A phenylalanine on one of the target's strands sits in the middle of this site, with other aromatic side chains nearby and arginines around the edges. The target is a WG repeat-containing protein from Chryseolinea serpens, possibly just one domain of it, and the binder is a 93-residue minibinder. Every structure and binding effect here comes from a computer prediction, with nothing measured.

Target sequence: MHPEDQNRFRIVDGDRIGFINTFGEVVIAPVFRNANTFSEGLCAARKNGLFGFIDVQGNFVIPPQFDFATQFNEGFAIAFKNGKSFYIDRNGNSPFHNPFQTIRAFQNGRAYVTTYSEKMGVINIKGELLIDTVFSQIDKMIDHRAIVRACRMIPV

Starting binder: MEEKKYKVKIIIEVETENEDVVDQLKTLKSVLRNFKKKAYLSRKRGEEPEYEISFEGKLSKRELRFLMNMIEMFARQIRRQFGVTITVKIEVE

Modelled complex:
Amino acid sequence: MHPEDQNRFRIVDGDRIGFINTFGEVVIAPVFRNANTFSEGLCAARKNGLFGFIDVQGNFVIPPQFDFATQFNEGFAIAFKNGKSFYIDRNGNSPFHNPFQTIRAFQNGRAYVTTYSEKMGVINIKGELLIDTVFSQIDKMIDHRAIVRACRMIPV
Amino acid sequence: MEEKKYKVKIIIEVETENEDVVDQLKTLKSVLRNFKKKAYLSRKRGEEPEYEISFEGKLSKRELRFLMNMIEMFARQIRRQFGVTITVKIEVE
């Protein structure tokens, strides 16, 4: 046993997903029909048709409650529920007062969002909307890719 | 205002040999089927395996934005974690 090893790698056993550590030891038995990868010590996993988040021991720390969820990045994940997307913190709470219409993951302390006026914006980790010439370039790119024609997702 | 619906077809294509990526595609297909029940995952043979999720449905503008946000975040996450190329094509009538 290597309890100090906090690394977790997905394994698939039939239609179930579990996790091994760096030494190949099964730490989380293959019990999940749907699970992501670990990021920032948490992993989105589905139970009873809903996503929550498990810790590196396989215990839910955010109970299953979302239709879909992303990995944590820079302290936030994106949850999708009842036709809405919103950020959640590591406790599963939504830290910002009003959800934006669409949102992206945080990178380097910033995230791209679409406001309800259908403008692209950038927010900081406090949820404060930043407005400058960057909005115009992002807005053109999103409109070109998302609304009208087929597009290709490009790595950041 | 939110009453108008559009015919939408979405195609998501991934070239990969990574079974973890394939399992993530199965997850996305399952989520999409719960939403509209017309989502399919298929595999094409060739020198490198190519997988395709196709989705069809009638969606309002708000539903389309929600779905595209979810698909975009899925695609960005998988690319970050596994380095694979994901292509998303959309047709709206």

That phenylalanine is the target's F80. The binder's second helix lies across it, and its first helix runs from the target's R10 toward F51 and F68. Each round makes swaps in the incumbent, the best binder so far.

Round 1 makes M70R, E72M, R76F and T87K. Binder M70 rests on target F68 and F80, E72 and R76 both meet target R104, and T87 grazes target C151 and R152. The variant's predicted grip is far looser. It docks differently, with M72 and F76 on another, largely hydrophobic patch and R70 finding no lasting partner. Putting a charge against the aromatics while offering greasy side chains elsewhere probably undermines the original fit.

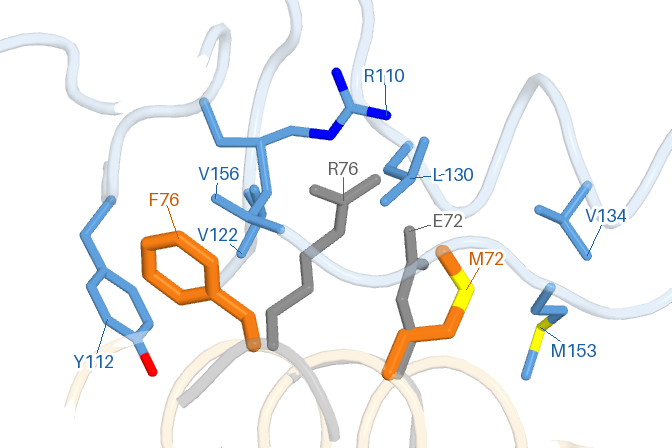
R76F and E72M near target Y112, V122, L130 and M153, with the old binder overlaid on the new pose (old side chains gray, new orange, target residues blue). Dashes in these pictures mark polar contacts in a single prediction; a bond that most other predictions lack is treated as absent in the text.

Round 2 makes L28F and E72D. Binder L28 has no consistent contact, and E72 forms a salt bridge with target R104. Modeling suggests a gain in affinity, so this becomes the incumbent. F28 reaches target F68, and D72 keeps the bridge. The added aromatic contact is a plausible cause, though the shorter acid could contribute.

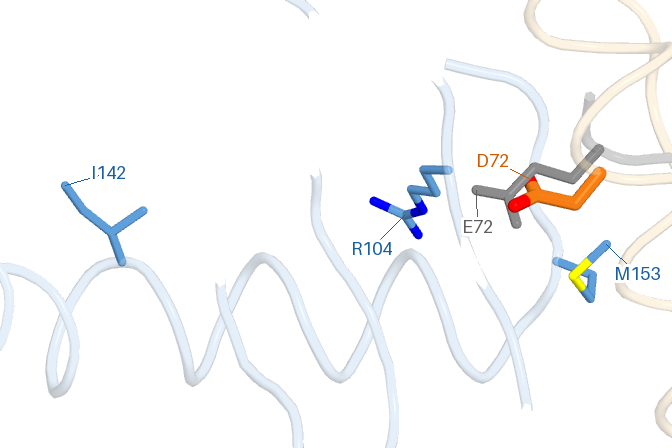
E72D with target R104, I142 and M153.

Round 3 makes T85F and T87Y, where neither binder threonine holds a contact. Relative to the incumbent, the result is predicted to be an equivalent binder and is set aside. F85 touches target C151 while Y87 stays free, so bulk outside the main site seems to buy little.

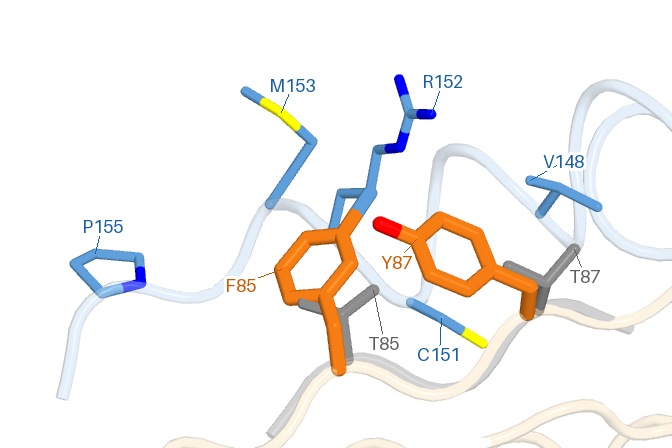
T85F and T87Y near target C151, R152 and M153.

Round 4 makes K61R and I86P. Binder K61 only brushes target E118, and I86 is out of contact. Computed binding resembles the incumbent's, which stays. R61 pairs with target D139 and D143 and leans on I142, but such peripheral salt bridges may barely repay the water they displace.

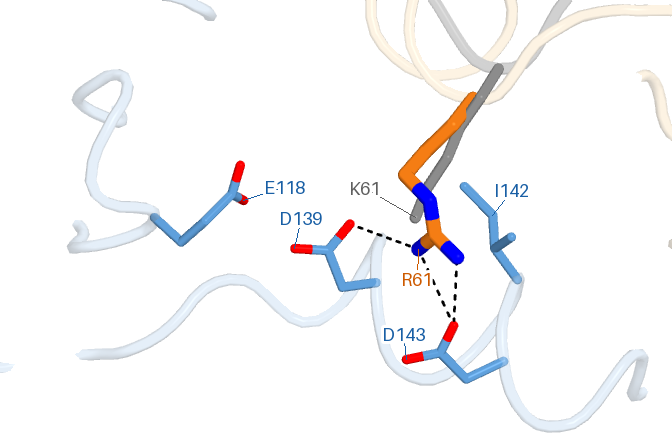
K61R with target E118, D139, I142 and D143.

Round 5 makes T27Y, R65N, R80T and Q81H. Binder T27 contacts target N34 and F51, R65 pairs with target E118, and R80 and Q81 hydrogen-bond around target Q71, N36 and T37. The predicted grip is much looser, and the model cannot place the binder reliably. Disturbing polar contacts on both helices at once may be too much.

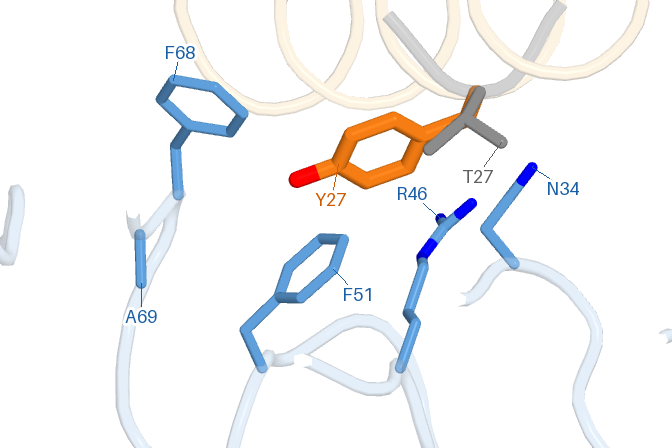
T27Y near target N34, R46, F51 and F68.

Round 6 makes F74Y and I86L. Binder F74 lies against target F68, while I86 has no partner. The model has the binder losing affinity. Y74 still meets F68, but binder N69 no longer presses on target F80. Since position 86 has already accepted proline, I suspect the new hydroxyl, which is costly to bury in a nonpolar spot.

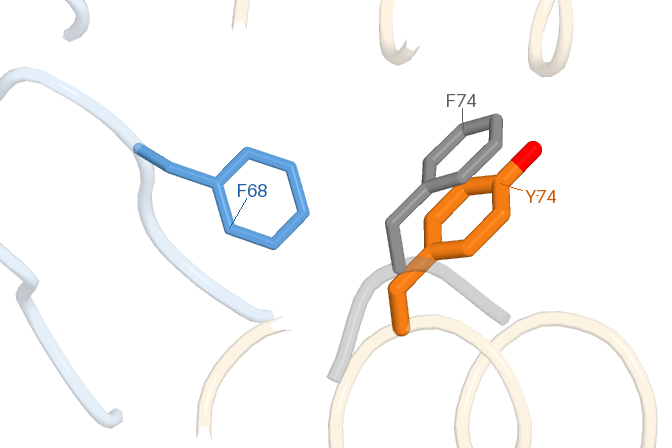
F74Y beside target F68.

Round 7 makes D20N, Q24E, N69W and Q77S. Binder D20 pairs with target R10, and Q24 and Q77 bond to the backbone of target A35 and Q71, respectively. Binder N69 sits on target F80 and T102, hydrogen-bonding to S85 and the I103 backbone. The outcome is a far poorer predicted binder, with no trustworthy placement. Tryptophan may be too large for the niche at 69, though the other swaps also alter polar contacts.

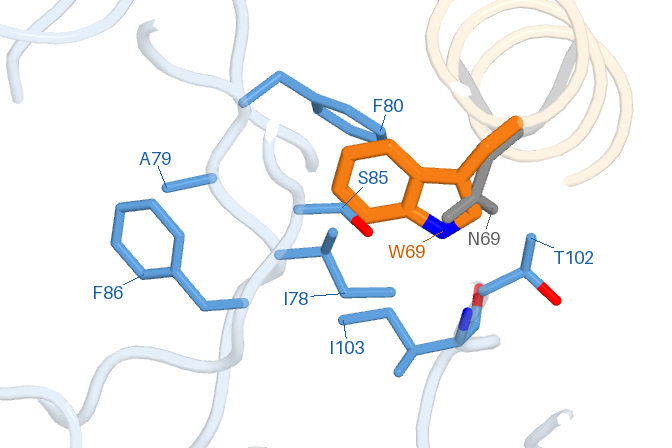
N69W overlaid on the earlier pose, among target F80, S85, T102 and I103.

Round 8 makes F66W, D72A, Q77N and V88I. Binder F66 nestles against target F80, G83 and K84, D72 pairs with target R104, Q77 contacts target T70 and Q71, and V88 has no partner. Modeled binding trails the incumbent's by a wide margin, and the docking is uncertain. A bulkier ring, a missing charge and a shortened amide could each be responsible.

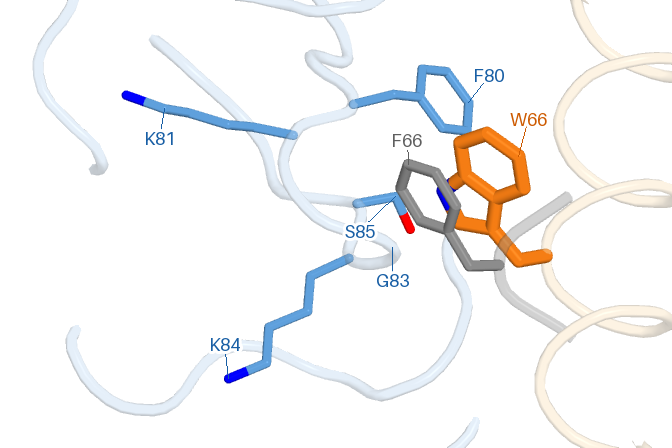
F66W near target F80, G83 and K84.

Round 9 makes Q24D and R79Q. Binder Q24 bonds to the target's A35 backbone and touches N36, while R79 has no regular contact. The expected grip is neither tighter nor looser, so the incumbent stands. D24 pairs with target R10 instead, and binder M73 picks up target A105. It looks like an even trade of polar contacts.

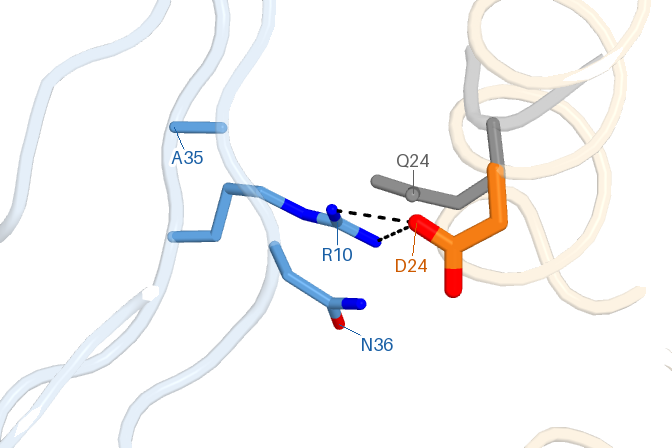
Q24D with target R10, A35 and N36.

Round 10 makes F28L, N34F, F66L and Q77L. Binder F28 rests on target F68, and the binder's N34 skims target R46 and G49. F66 sits by target F80, and Q77 bonds to the target's Q71 backbone. Modeling suggests a large loss of affinity, with no dependable arrangement. The starting binder docks with L28, so the other swaps are likelier causes, including the loss of the ring at 66 and the amide at 77.

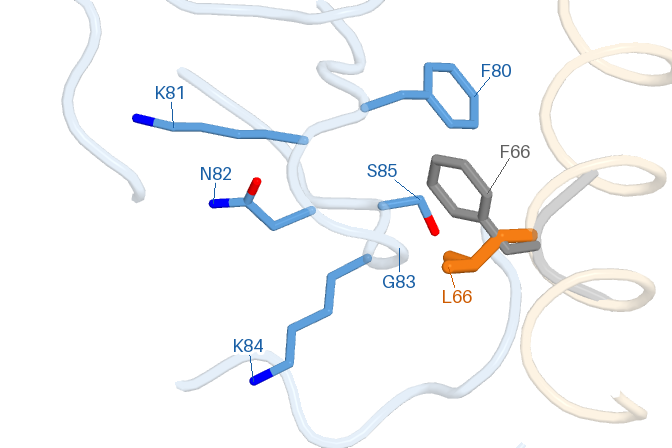
F66L overlaid on the earlier pose, near target F80, G83 and K84.

Round 11 makes Q24N and V31L. Binder Q24 contacts target A35 and N36, and V31 fits against target F51 and F68. Relative to the incumbent, this is predicted to be a much poorer binder, and its position is unresolved. Position 24 has tolerated the similarly sized aspartate, so my guess is that leucine crowds the two target rings.

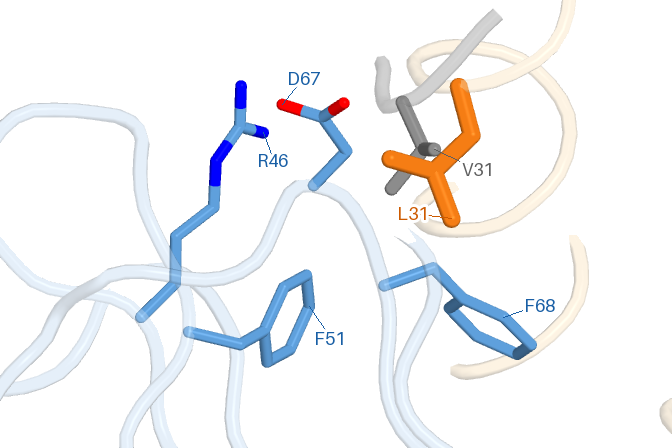
V31L near target R46, F51 and F68.

Round 12 makes M73N and F74I. Binder M73 lies on target I78, F80 and R104, and F74 on target F68. Predicted binding is on a par with the incumbent's, and neither swap is kept. N73 still touches F80 and bonds to the backbone of target I103 and A105, while I74 stays on F68. Those bonds may offset lost packing, since binder F28 leaves F68 and N69 leaves F80.

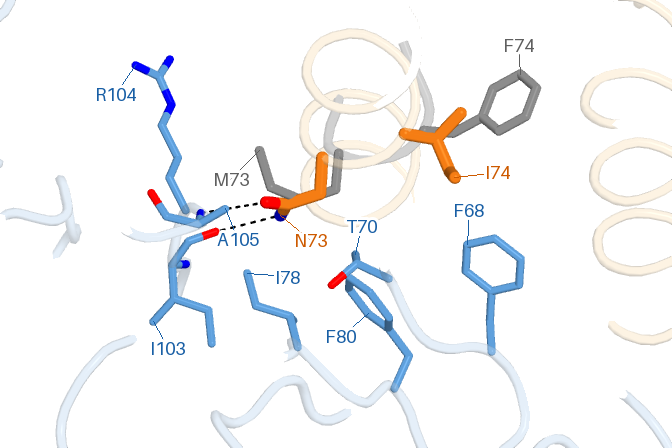
M73N and F74I with target F68, F80, I103 and A105.

Round 13 makes F28N, S30G, F66Y and Q81R. Binder F28 touches target F68, S30 bonds to target R46, F66 sits by target F80, and Q81 bonds to target N36 and T37. The computed grip is far looser. Y66 adds bonds to target D67 and the K81 backbone, and R81 keeps T37, but N28 and G30 hardly reach the target. The binder shifts, and its D20, Q24 and T27 lose their earlier polar links, so a loosened first helix seems the likely cost.

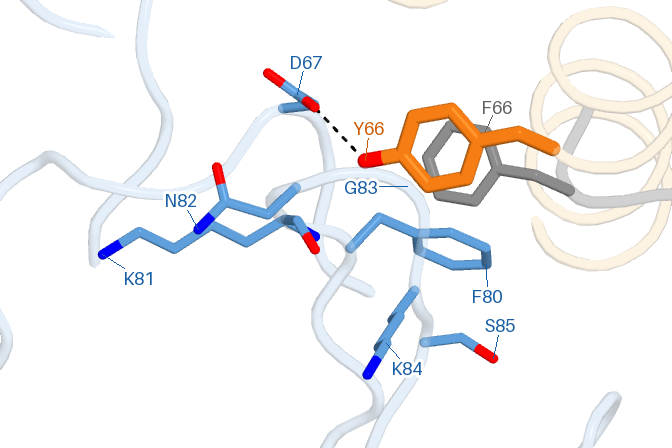
F66Y with target D67, F80, K81 and K84.

Round 14 makes N69H and I90A. Binder N69 occupies the niche formed by target F80, S85, T102 and I103, and I90 has no stable contact. The model indicates a gain in affinity, and both swaps carry forward. H69 keeps the hydrogen bonds and also presses against I103, while A90 only grazes the target. The binder shifts, and its D72 lets go of target R104. Histidine probably fills the niche better while staying polar, although it is not tested alone.

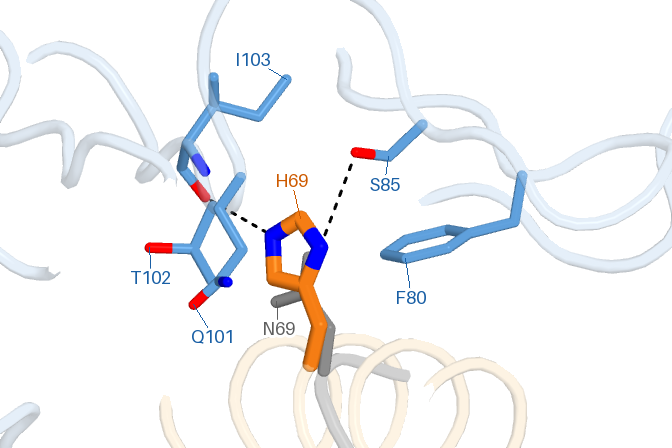
N69H with target F80, S85, T102 and I103.

Round 15 makes T27R, R65K, M73N and R76D. Binder T27 contacts target N34 and F51, R65 pairs with target E118, M73 lies on target F80 and R104, and R76 sits beside that same arginine. The variant is a better predicted binder and takes over as incumbent.

D76 turns a like-charge encounter into a salt bridge with target R104, and D72 regains its own. K65 keeps target E118, and N73 touches target T70 and F80 while bonding to the I103 backbone. R27 lies along target I17 and bonds to the backbone of D15 and R33, despite the positive R10 nearby. As the binder shifts, its D20 and Q24 lose their polar links. The charge reversal and R27's reach are both plausible contributors, but neither is isolated.

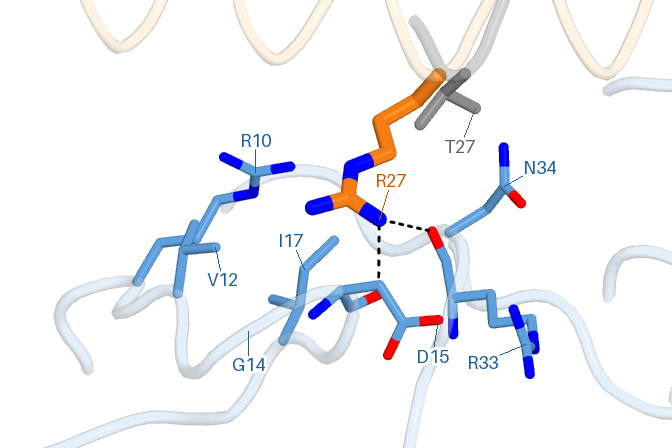
T27R with target R10, D15, I17, R33 and N34.

Round 16 makes Q24D and V88I. Binder Q24 now only skirts target R10 and A35 through T37, and V88 is out of contact. Modeled binding resembles the incumbent's, which stays. D24 pairs with R10, but binder D23 loses that same partner and R27 loses its bonds to target D15 and R33. The changes apparently cancel.

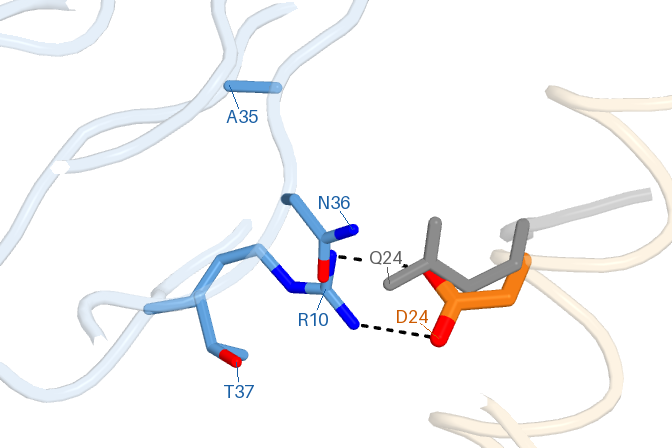
Q24D with target R10, A35, N36 and T37.

Round 17 makes E63Q and L64A, at binder positions with no persistent contact. The predicted grip is about the same, and the incumbent holds. Neither new residue engages the target. A shift lets binder R80 bond to target Q107 and the A105 backbone, and the contacts don't explain why that brings no gain.

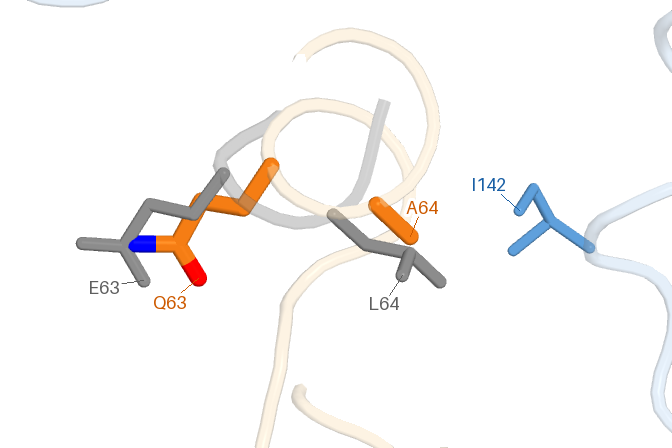
L64A and E63Q, shown with target I142.

Round 18 makes Q24D and E91K. Binder Q24 lightly touches the region around target R10 and N36, and E91 has no partner. Modeling suggests the binder simply retains its affinity, so the swaps are dropped. K91 stays free, and D24 again takes R10 at the expense of D23's bridge and R27's backbone bonds, which suggests the two acids compete.

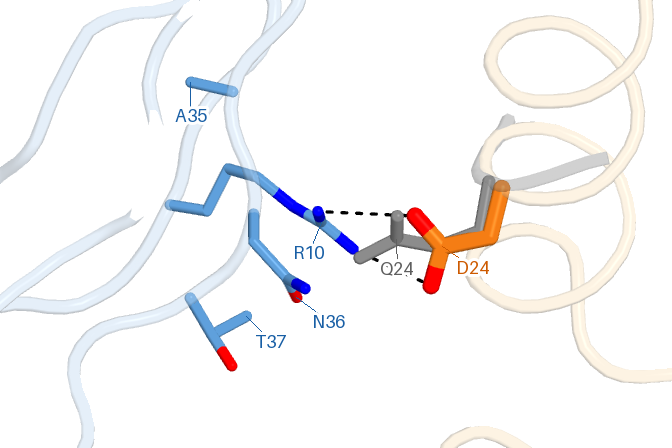
Q24D near target R10, A35, N36 and T37.

The overall best is the round 15 design, carrying T27R, L28F, R65K, N69H, E72D, M73N, R76D and I90A. It is predicted to bind far better than the starting binder, with a confidently modeled interface.

Final binder: MEEKKYKVKIIIEVETENEDVVDQLKRFKSVLRNFKKKAYLSRKRGEEPEYEISFEGKLSKRELKFLMHMIDNFADQIRRQFGVTITVKAEVE

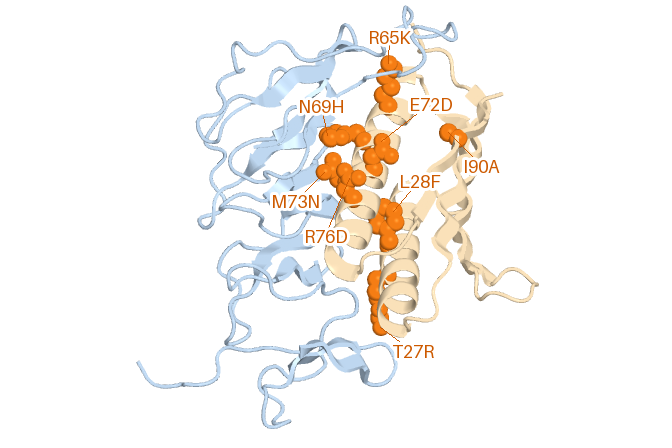
The final complex, with the target pale blue, the binder pale orange and side chains that differ from the start as orange spheres.

The predictions favor a closely fitted nonpolar center, with binder F28, V31, F66, M70 and F74 covering target F51, F68 and F80. Isoleucine also appears acceptable at 74. Beside target F80, they favor a compact hydrogen-bonding ring at binder position 69, and they accept asparagine at 73, both reaching the target's I103 backbone.

Around that center, they favor acids at binder 72 and 76 for target R104, a base at 65 for target E118, and an acid on the first helix for target R10, where adding D24 brings nothing further. The best design also uses R27 to reach target backbone, and keeps S30, Q77 and Q81 as hydrogen-bond partners.

The things to avoid are less certain, because every swap came with others. The predictions disfavor variants that put a charge at binder 70, a hydroxyl at 74, extra bulk at 31 or tryptophan at 69, as well as those replacing F66 or Q77. Extra contacts outside the main site bring no predicted gain by themselves.